# Refining a minibinder against the NUDIX enzyme YjhB

The target is YjhB, an ADP-ribose pyrophosphatase of the NUDIX family from Novosphingobium. The binding site spans its N-terminal helix, several strands and nearby loops.

Target sequence, possibly a single domain: MRLAWLRRFRATVYGCRIIALDEDGRVLLLRQTYGRDCWLAPGGGMRSGEDALETSRRELAEETNCTLVDARLVEELVEDYHGLKNVVQVVVGRVQGAAVADRREVREVAWFDRDALPDALGSMIHEGLERWIATWESGGG

Starting binder, 64 residues in three helices: MDSEETKDKLEGWKQLIKDMVDGGHPKKDILMAMELMIEVFKDVSEELKKEMKNFIKIILKRLQ

Predicted structure:
């Protein structure tokens, strides 16, 4: 009865995931102040009236105090969570400024060489990373 | 014992819910999504249940 009601619940959620690169091609990852001890790409949910680039610039600034430049939407992925759909906007860009954790929601930020990514990184990011960067480089011409 | 696939799926759920909060989705919808997550992961280890409970506490605090 309660499960049947819960399974009828539907929502579509838009969010971004940011592949933020430095001049050496390293990727910026973060750890949150809560949850599992794992590394995540910066990102977050889209607000009303924002596009993926606006969301990505805002989220990167909020989480890391950095400016995202030369940013492009490179892929849109749809994830299904029992009828809840997460439409993930993958944005690649370069970082200006020194990355500093916001200390409220983000515990730590760090740059990783792409050939030495942390073990505790989500499979979507790990599998897609080089494809997304290649797309970004191609589109930039 | 929880598989790596189960842990990865739970992380995805947590990110979905965070995106709902960031995106200004109605509180009732965020609460419903968290209830659905709890049901999906009802049979996981006590370690993962504790992780979910802590995450839910954090989200509820943000919704105040």
């Amino acid at each position: 009865m309660r499960l049947a009601w819960l399974r009828r619940f539907r929502a579509t959620v838009y969010g971004c995931r940011i592949i933020a690169l430095d001049e050496d091609g390293r990727v910026l990852l973060l750890r949150q102040t809560y949850g599992r001890d794992c590394w995540l790409a910066p990102g977050g949910g889209m607000r009303s009236g924002e596009d993926a680039l606006e969301t990505s610039r805002r989220e990167l600034a909020e989480e890391t105090n950095c400016t995202l430049v030369d940013a492009r939407l490179v892929e849109e992925l749809v994830e299904d969570y029992h009828g809840l759909k997460n439409v993930v906007q993958v944005v690649v860009g370069r970082v200006q400024g020194a990355a500093v954790a916001d200390r409220r929601e983000v515990r730590e930020v760090a740059w990783f060489d792409r050939d030495a990514l942390p073990d505790a990184l989500g499979s979507m990011i790990h599998e897609g990373l080089e494809r997304w960067i290649a797309t970004w480089e191609s589109g930039g011409g | 014992m929880d598989s790596e696939e189960t842990k990865d799926k739970l992380e995805g759920w947590k990110q979905l819910i965070k995106d709902m909060v960031d995106g200004g989705h109605p509180k009732k919808d965020i609460l419903m999504a968290m209830e659905l997550m709890i049901e999906v992961f009802k049979d996981v280890s006590e370690e993962l249940k504790k992780e979910m409970k802590n995450f839910i506490k954090i989200i509820l605090k943000r919704l105040q």

Each variant carries mutations in the binder and is compared with the parent sequence, the best design so far. All structures and effects are computed, not measured by experiment.

## 1. D19→F

D19, in helix 1, forms a salt bridge with target R17, lies against target G44 and G45, and hydrogen-bonds to the latter's backbone. If D19→F is tested, it should come out ahead of the starting sequence.

Phenylalanine gives up the polar bonds but covers target G15, R17, G44, G45 and N86. Glycines leave the backbone exposed, which probably offers a good seat for a flat ring. This variant becomes the parent.

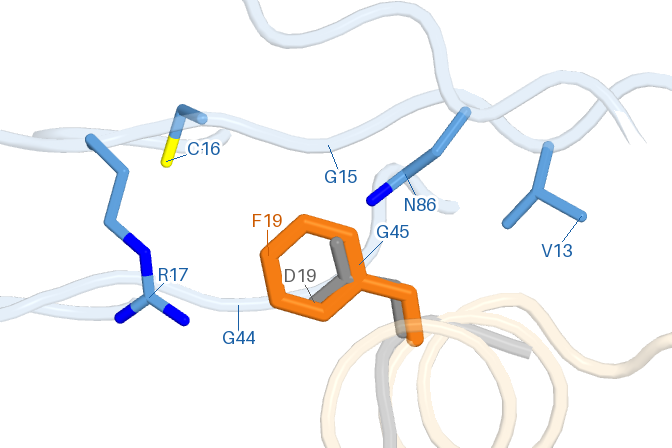
D19→F near target G15, R17, G44 and G45, with the old side chain gray, the new one orange and target residues blue. Dashes in these pictures mark polar contacts in a single prediction; the text follows the consensus of the predictions, so the two can differ.

## 2. K7→R

K7, in helix 1, rests against target R36. In simulations, the K7→R variant binds about as favorably as the parent.

Arginine only grazes target R36 and keeps the positive charge, so it seems to add nothing. The parent stays.

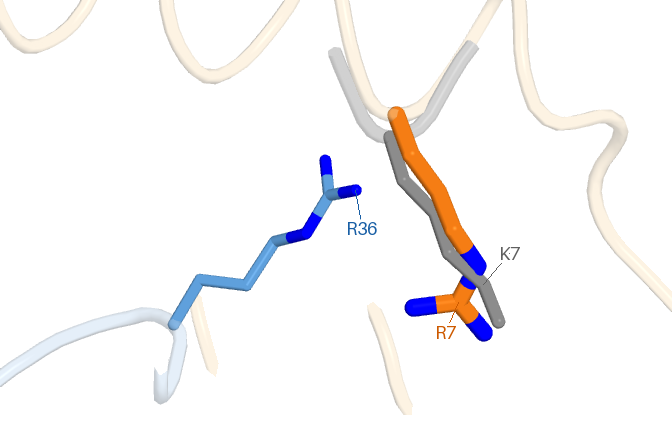
K7→R beside target R36.

## 3. K7→D, D8→V and G23→Y

In helix 1, K7 touches target R36, D8 forms a salt bridge with it, and G23 skims the target from G45 to S48. Following these mutations, the complex is predicted to be much less stable.

D7 takes over the salt bridge, V8 loses contact, and Y23 meets target R47 and S48. Binder Q15 loses its hydrogen bonds to target R17 and Q32. The bulky tyrosine may disturb the helix's seating, although no mutation is isolated. All are discarded.

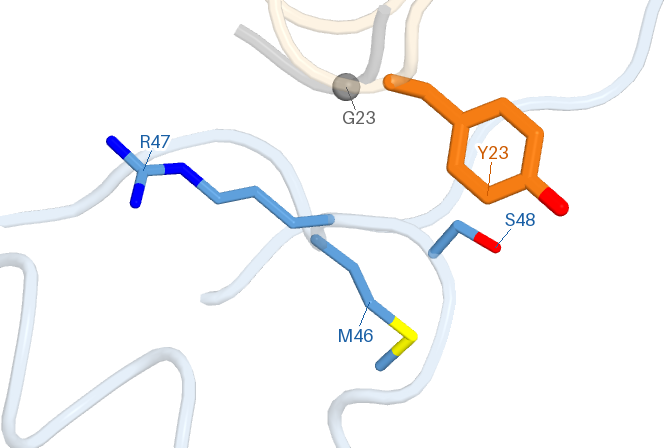
G23→Y near target M46, R47 and S48.

## 4. Q15→N and E35→I

Q15, in helix 1, hydrogen-bonds to target R17 and Q32. E35, in helix 2, pairs with target R2 and touches target L6. If tested, this variant should finish roughly level with the parent.

N15 keeps the bond to target R17 and I35 the contact with target L6. Binder K18 picks up target Q32, perhaps offsetting the losses. The parent is kept.

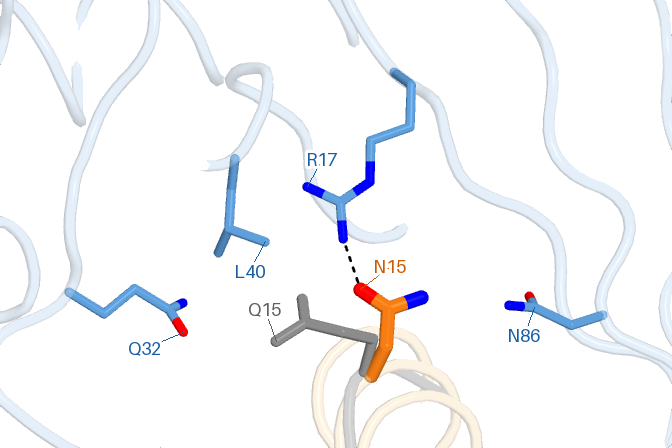
Q15→N near target R17 and Q32.

## 5. K9→Y and V40→Q

K9, in helix 1, brushes target Y81, while V40, in helix 2, sits against target H82. In simulations, this variant binds far less favorably than the parent.

Neither new side chain holds a contact. The binder shifts, and its W13 leaves target H82 and L84. Losing the nonpolar valine may loosen this patch, though the tyrosine could also be responsible. Both are dropped.

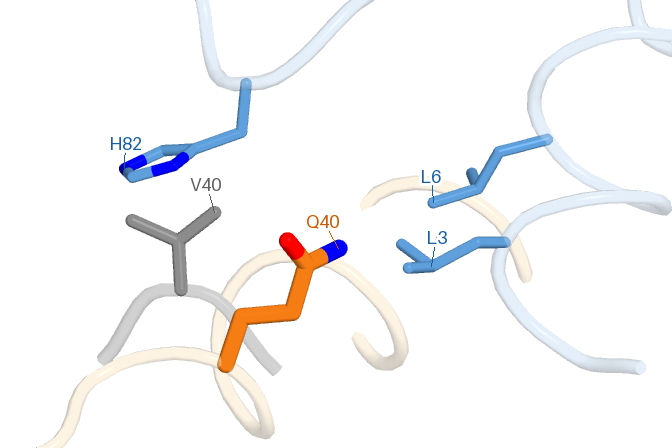
V40→Q near target L3, L6 and H82, with the old binder laid onto the new pose.

## 6. L16→E and E35→M

L16, in helix 1, nestles among target V13, Y81, L84 and N86. E35 contacts target R2 and L6. Following both mutations, the predicted complex is much less stable.

No reliable binding arrangement emerges. Since position 35 has already tolerated isoleucine, the likelier cause is a charge placed in the largely hydrophobic pocket around position 16. The parent stands.

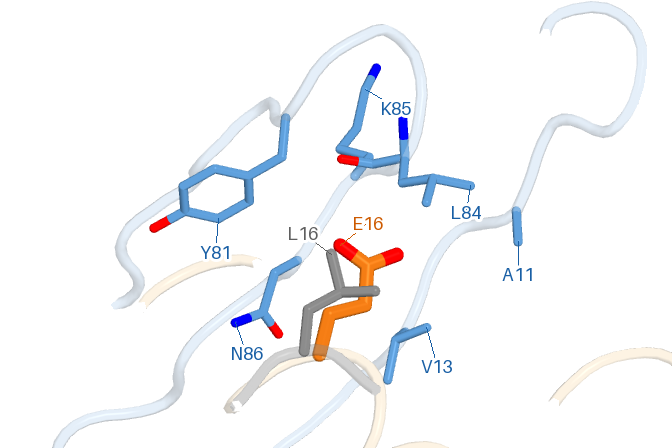
L16→E among target V13, Y81, L84 and N86.

## 7. M20→Y, D29→L and A33→M

M20, in helix 1, touches target V13. In helix 2, D29 lies against target F9, and A33 just reaches target F9 and L84. If tested, this variant should fall far behind the parent.

Its position on the target is too uncertain to read contacts from. The larger residues at 20 and 33 might overfill the space, but their effects cannot be separated. None is kept.

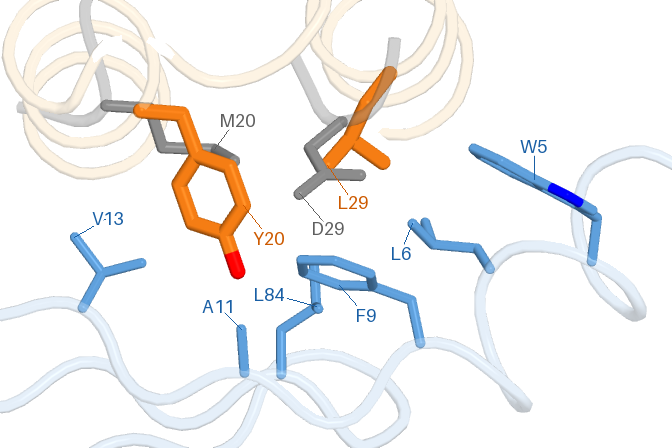
M20→Y and D29→L near target L6, F9 and V13.

## 8. E4→M and R62→N

E4, in helix 1, forms a salt bridge with target R36, as R62, in helix 3, does with target E105. The simulated variant binds about as favorably as the parent.

M4 makes no lasting contact, and N62 hardly reaches target E105. These salt bridges appear dispensable, perhaps because water competes for them. The parent is unchanged.

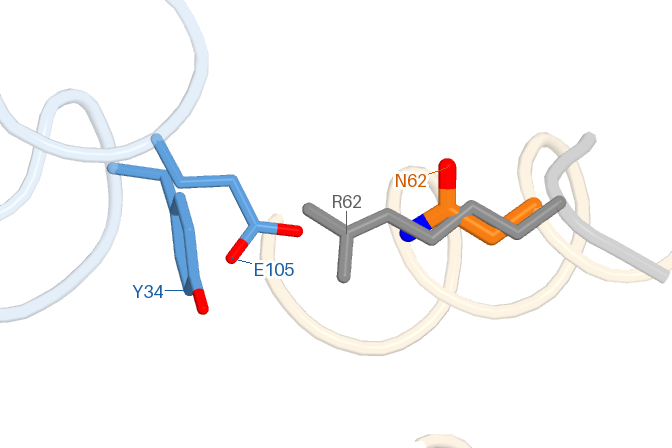
R62→N near target Y34 and E105.

## 9. E4→K, E11→Q and K14→F

All three lie in helix 1 near target R36. E4 pairs with its charge, E11 touches it and hydrogen-bonds to its backbone, and K14 grazes it and target G35. Following these mutations, the complex is predicted to be more stable.

K4 has no persistent partner. Q11 keeps the backbone bond and extends to target C38 and L40, while F14 lies against target G35 and R36. Binder E51 now pairs with that arginine. Closer coverage of the loop plausibly helps, but the credit belongs to the set, which becomes the parent.

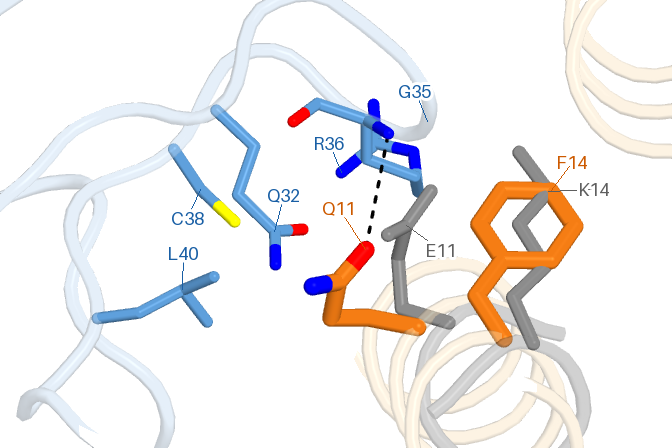
E11→Q and K14→F near target G35, R36, C38 and L40.

## 10. N54→S and I58→H

In helix 3, N54 has no regular partner and I58 leans on target Y34. If this pair is tested, it should come out ahead of the parent.

S54 hydrogen-bonds to the backbone of target G35, and H58 touches both target Y34 and E105. Binder Q11 loses target R36 and C38. A short hydroxyl side chain and a ring may together fit this loop more closely. Both are carried forward.

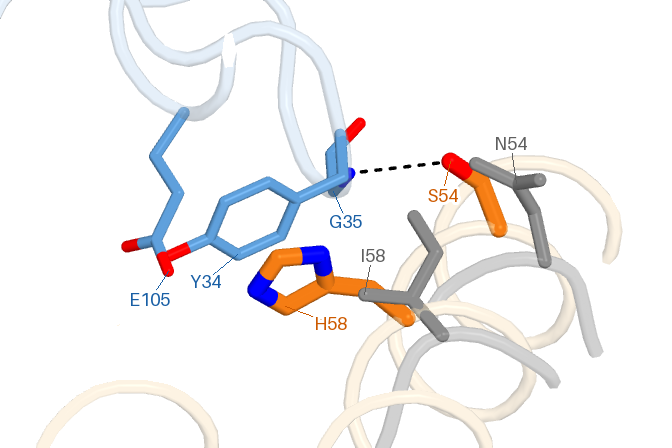
N54→S and I58→H near target Y34, G35 and E105.

## 11. D8→P and V40→I

D8 now hydrogen-bonds to target S123, and V40 still touches target H82. In simulations, this variant binds about as favorably as the parent.

P8 loses the bond, while I40 preserves the contact. Unlike the earlier glutamine, isoleucine keeps position 40 nonpolar, which may be what matters there. Neither is adopted.

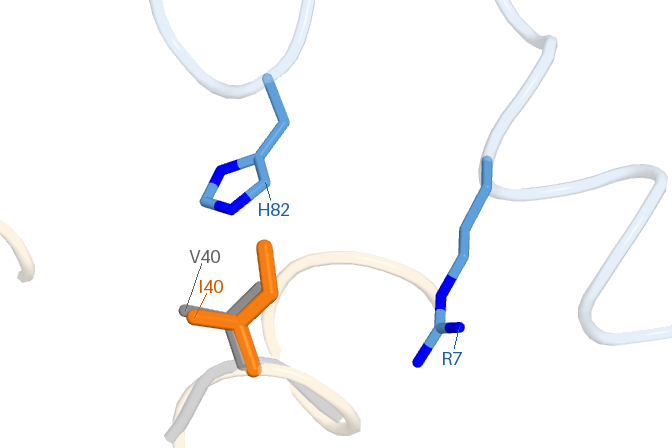
V40→I near target R7 and H82.

## 12. L16→I and E39→I

L16 occupies the pocket at target V13, Y81, L84 and N86. E39, in helix 2, touches target L3. Following these mutations, the modelled complex is about equally stable.

I16 keeps those neighbors and adds target K85, and I39 still meets target L3. The pocket seems to accept either hydrophobic isomer. The parent stays.

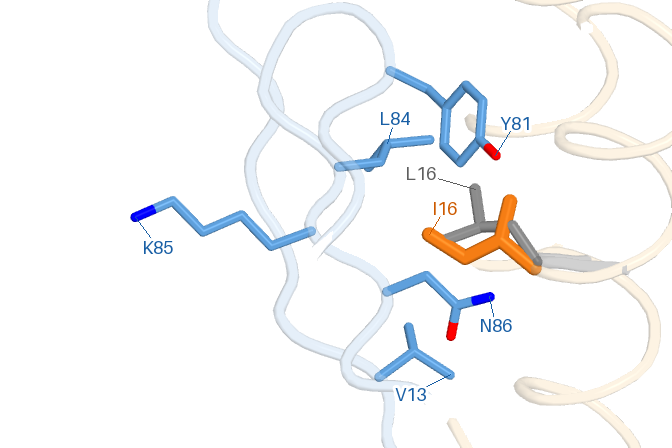
L16→I among target V13, Y81, L84, K85 and N86.

## 13. L10→F and Q11→N

In helix 1, L10 brushes target R36 and Q11 touches target L40. If tested, this variant should be about level with the parent.

F10 settles against target R36, while N11 hydrogen-bonds to it and to the backbone of target G122. Binder K7 and D8 lose contacts, so gains and losses may cancel. The parent is retained.

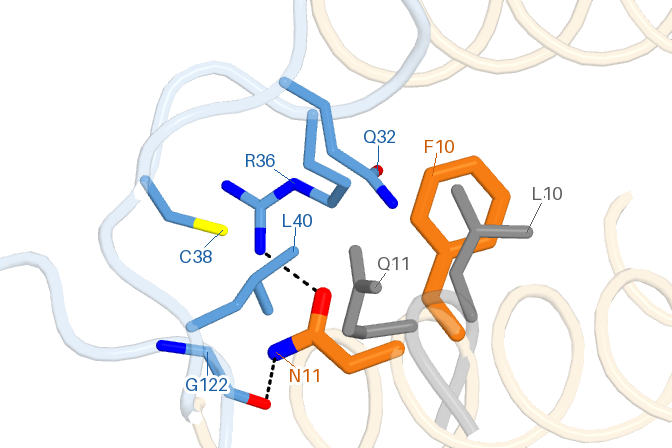
L10→F and Q11→N near target R36, L40 and G122.

## 14. D29→G and L36→Y

In helix 2, D29 touches target F9, and L36 loosely borders target L3, L6, R7, H82 and L84. The simulated variant binds about as favorably as the parent.

G29 nearly loses target F9, while Y36 makes firmer contact with target L6, R7 and H82. One change may offset the other, and neither is kept.

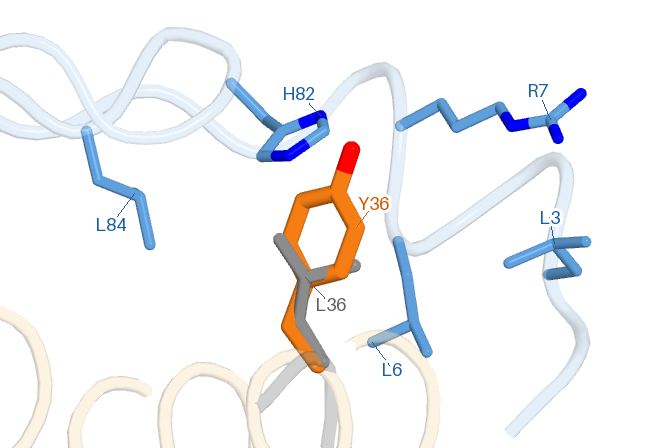
L36→Y near target L6, R7 and H82.

## 15. D29→Y and L36→I

Again D29 starts against target F9, with L36 in light contact around target L6 and H82. Following these mutations, predicted stability is about the same.

Y29 lies against target F9, and I36 against target L6 and H82. Both positions appear permissive about size. The parent remains.

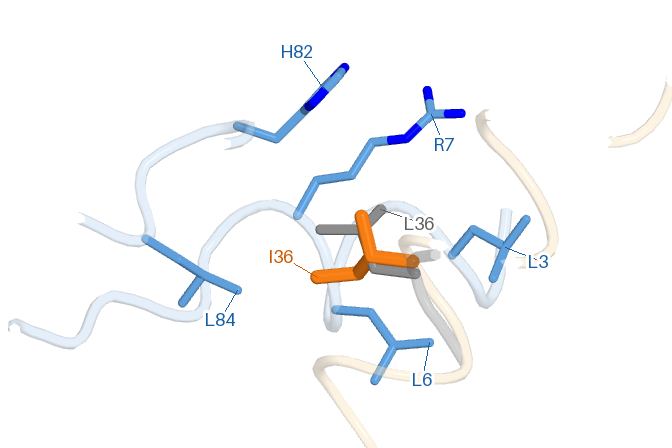
L36→I near target L6 and H82.

## 16. H58→F

H58, in helix 3, contacts target Y34 and E105. If H58→F is tested, it should come out about level with the parent.

Phenylalanine keeps both contacts, suggesting that histidine's polar nitrogens are unnecessary. H58 is retained.

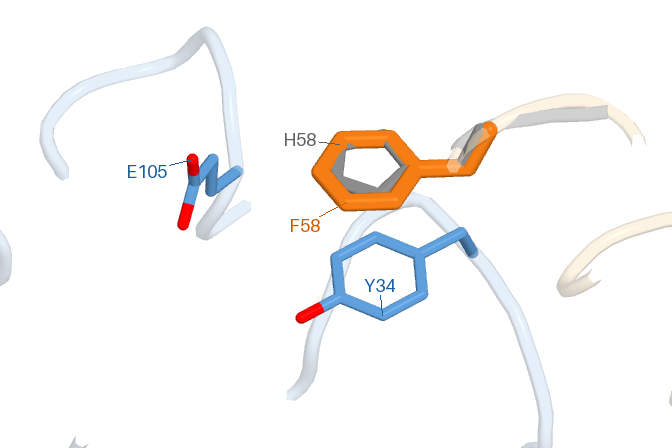
H58→F beside target Y34 and E105.

## 17. K4→R, D8→Q and D22→T

In helix 1, K4 now hydrogen-bonds to the backbone of target L121, and D8 to target S123. D22 bonds to the backbone of target G45, close to the like charge of target E59. In simulations, this variant binds about as favorably as the parent.

R4 loses contact and Q8 touches target M124. T22 keeps the bond to target G45, adds a backbone bond to target R47 and removes the charge. The contacts do not explain why this brings no gain. The parent stays.

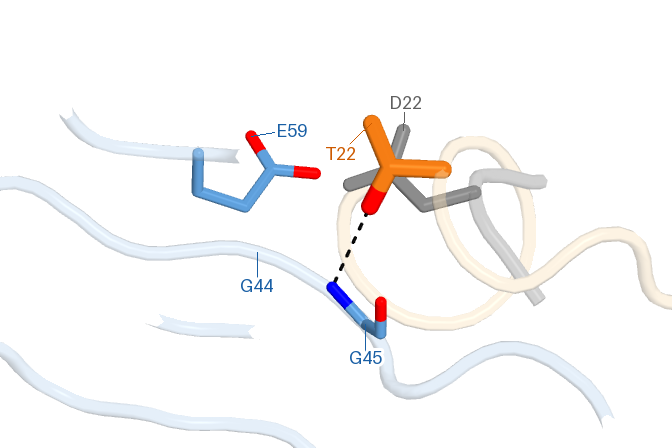
D22→T near target G44, G45 and E59.

## The resulting design

The best design is variant 10, carrying E4→K, E11→Q, K14→F, D19→F, N54→S and I58→H. It is predicted to bind far more favorably than the start, with a confidently modelled interface.

Its sequence: MDSKETKDKLQGWFQLIKFMVDGGHPKKDILMAMELMIEVFKDVSEELKKEMKSFIKHILKRLQ

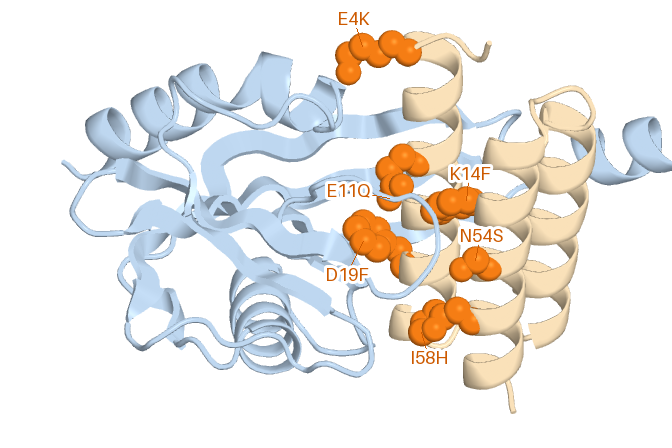
The final complex, with the target pale blue, the binder pale orange and side chains that differ from the start as orange spheres.

## What this target wants

The predictions favor a hydrophobic center on helix 1. Binder W13 meets target Y81, H82 and L84, leucine or isoleucine at 16 fills the neighboring pocket, and M20 touches target V13. Phenylalanine at 19, over target G15, G44 and G45, is the only gain traced to a single mutation. Beside this center, valine or isoleucine suits position 40, and an amide at 15 bonds to target R17.

At the target's Y34–R36 loop, the models favor F14 and S54, with histidine or phenylalanine at 58, although these gains arise in combinations. Binder positions 4, 8, 29, 35, 36, 39 and 62 tolerate substitution with no net predicted benefit.

The predictions argue against a charge at 16, a polar residue at 40, and added bulk at 20, 23 or 33. Each warning is an inference from a variant with several mutations.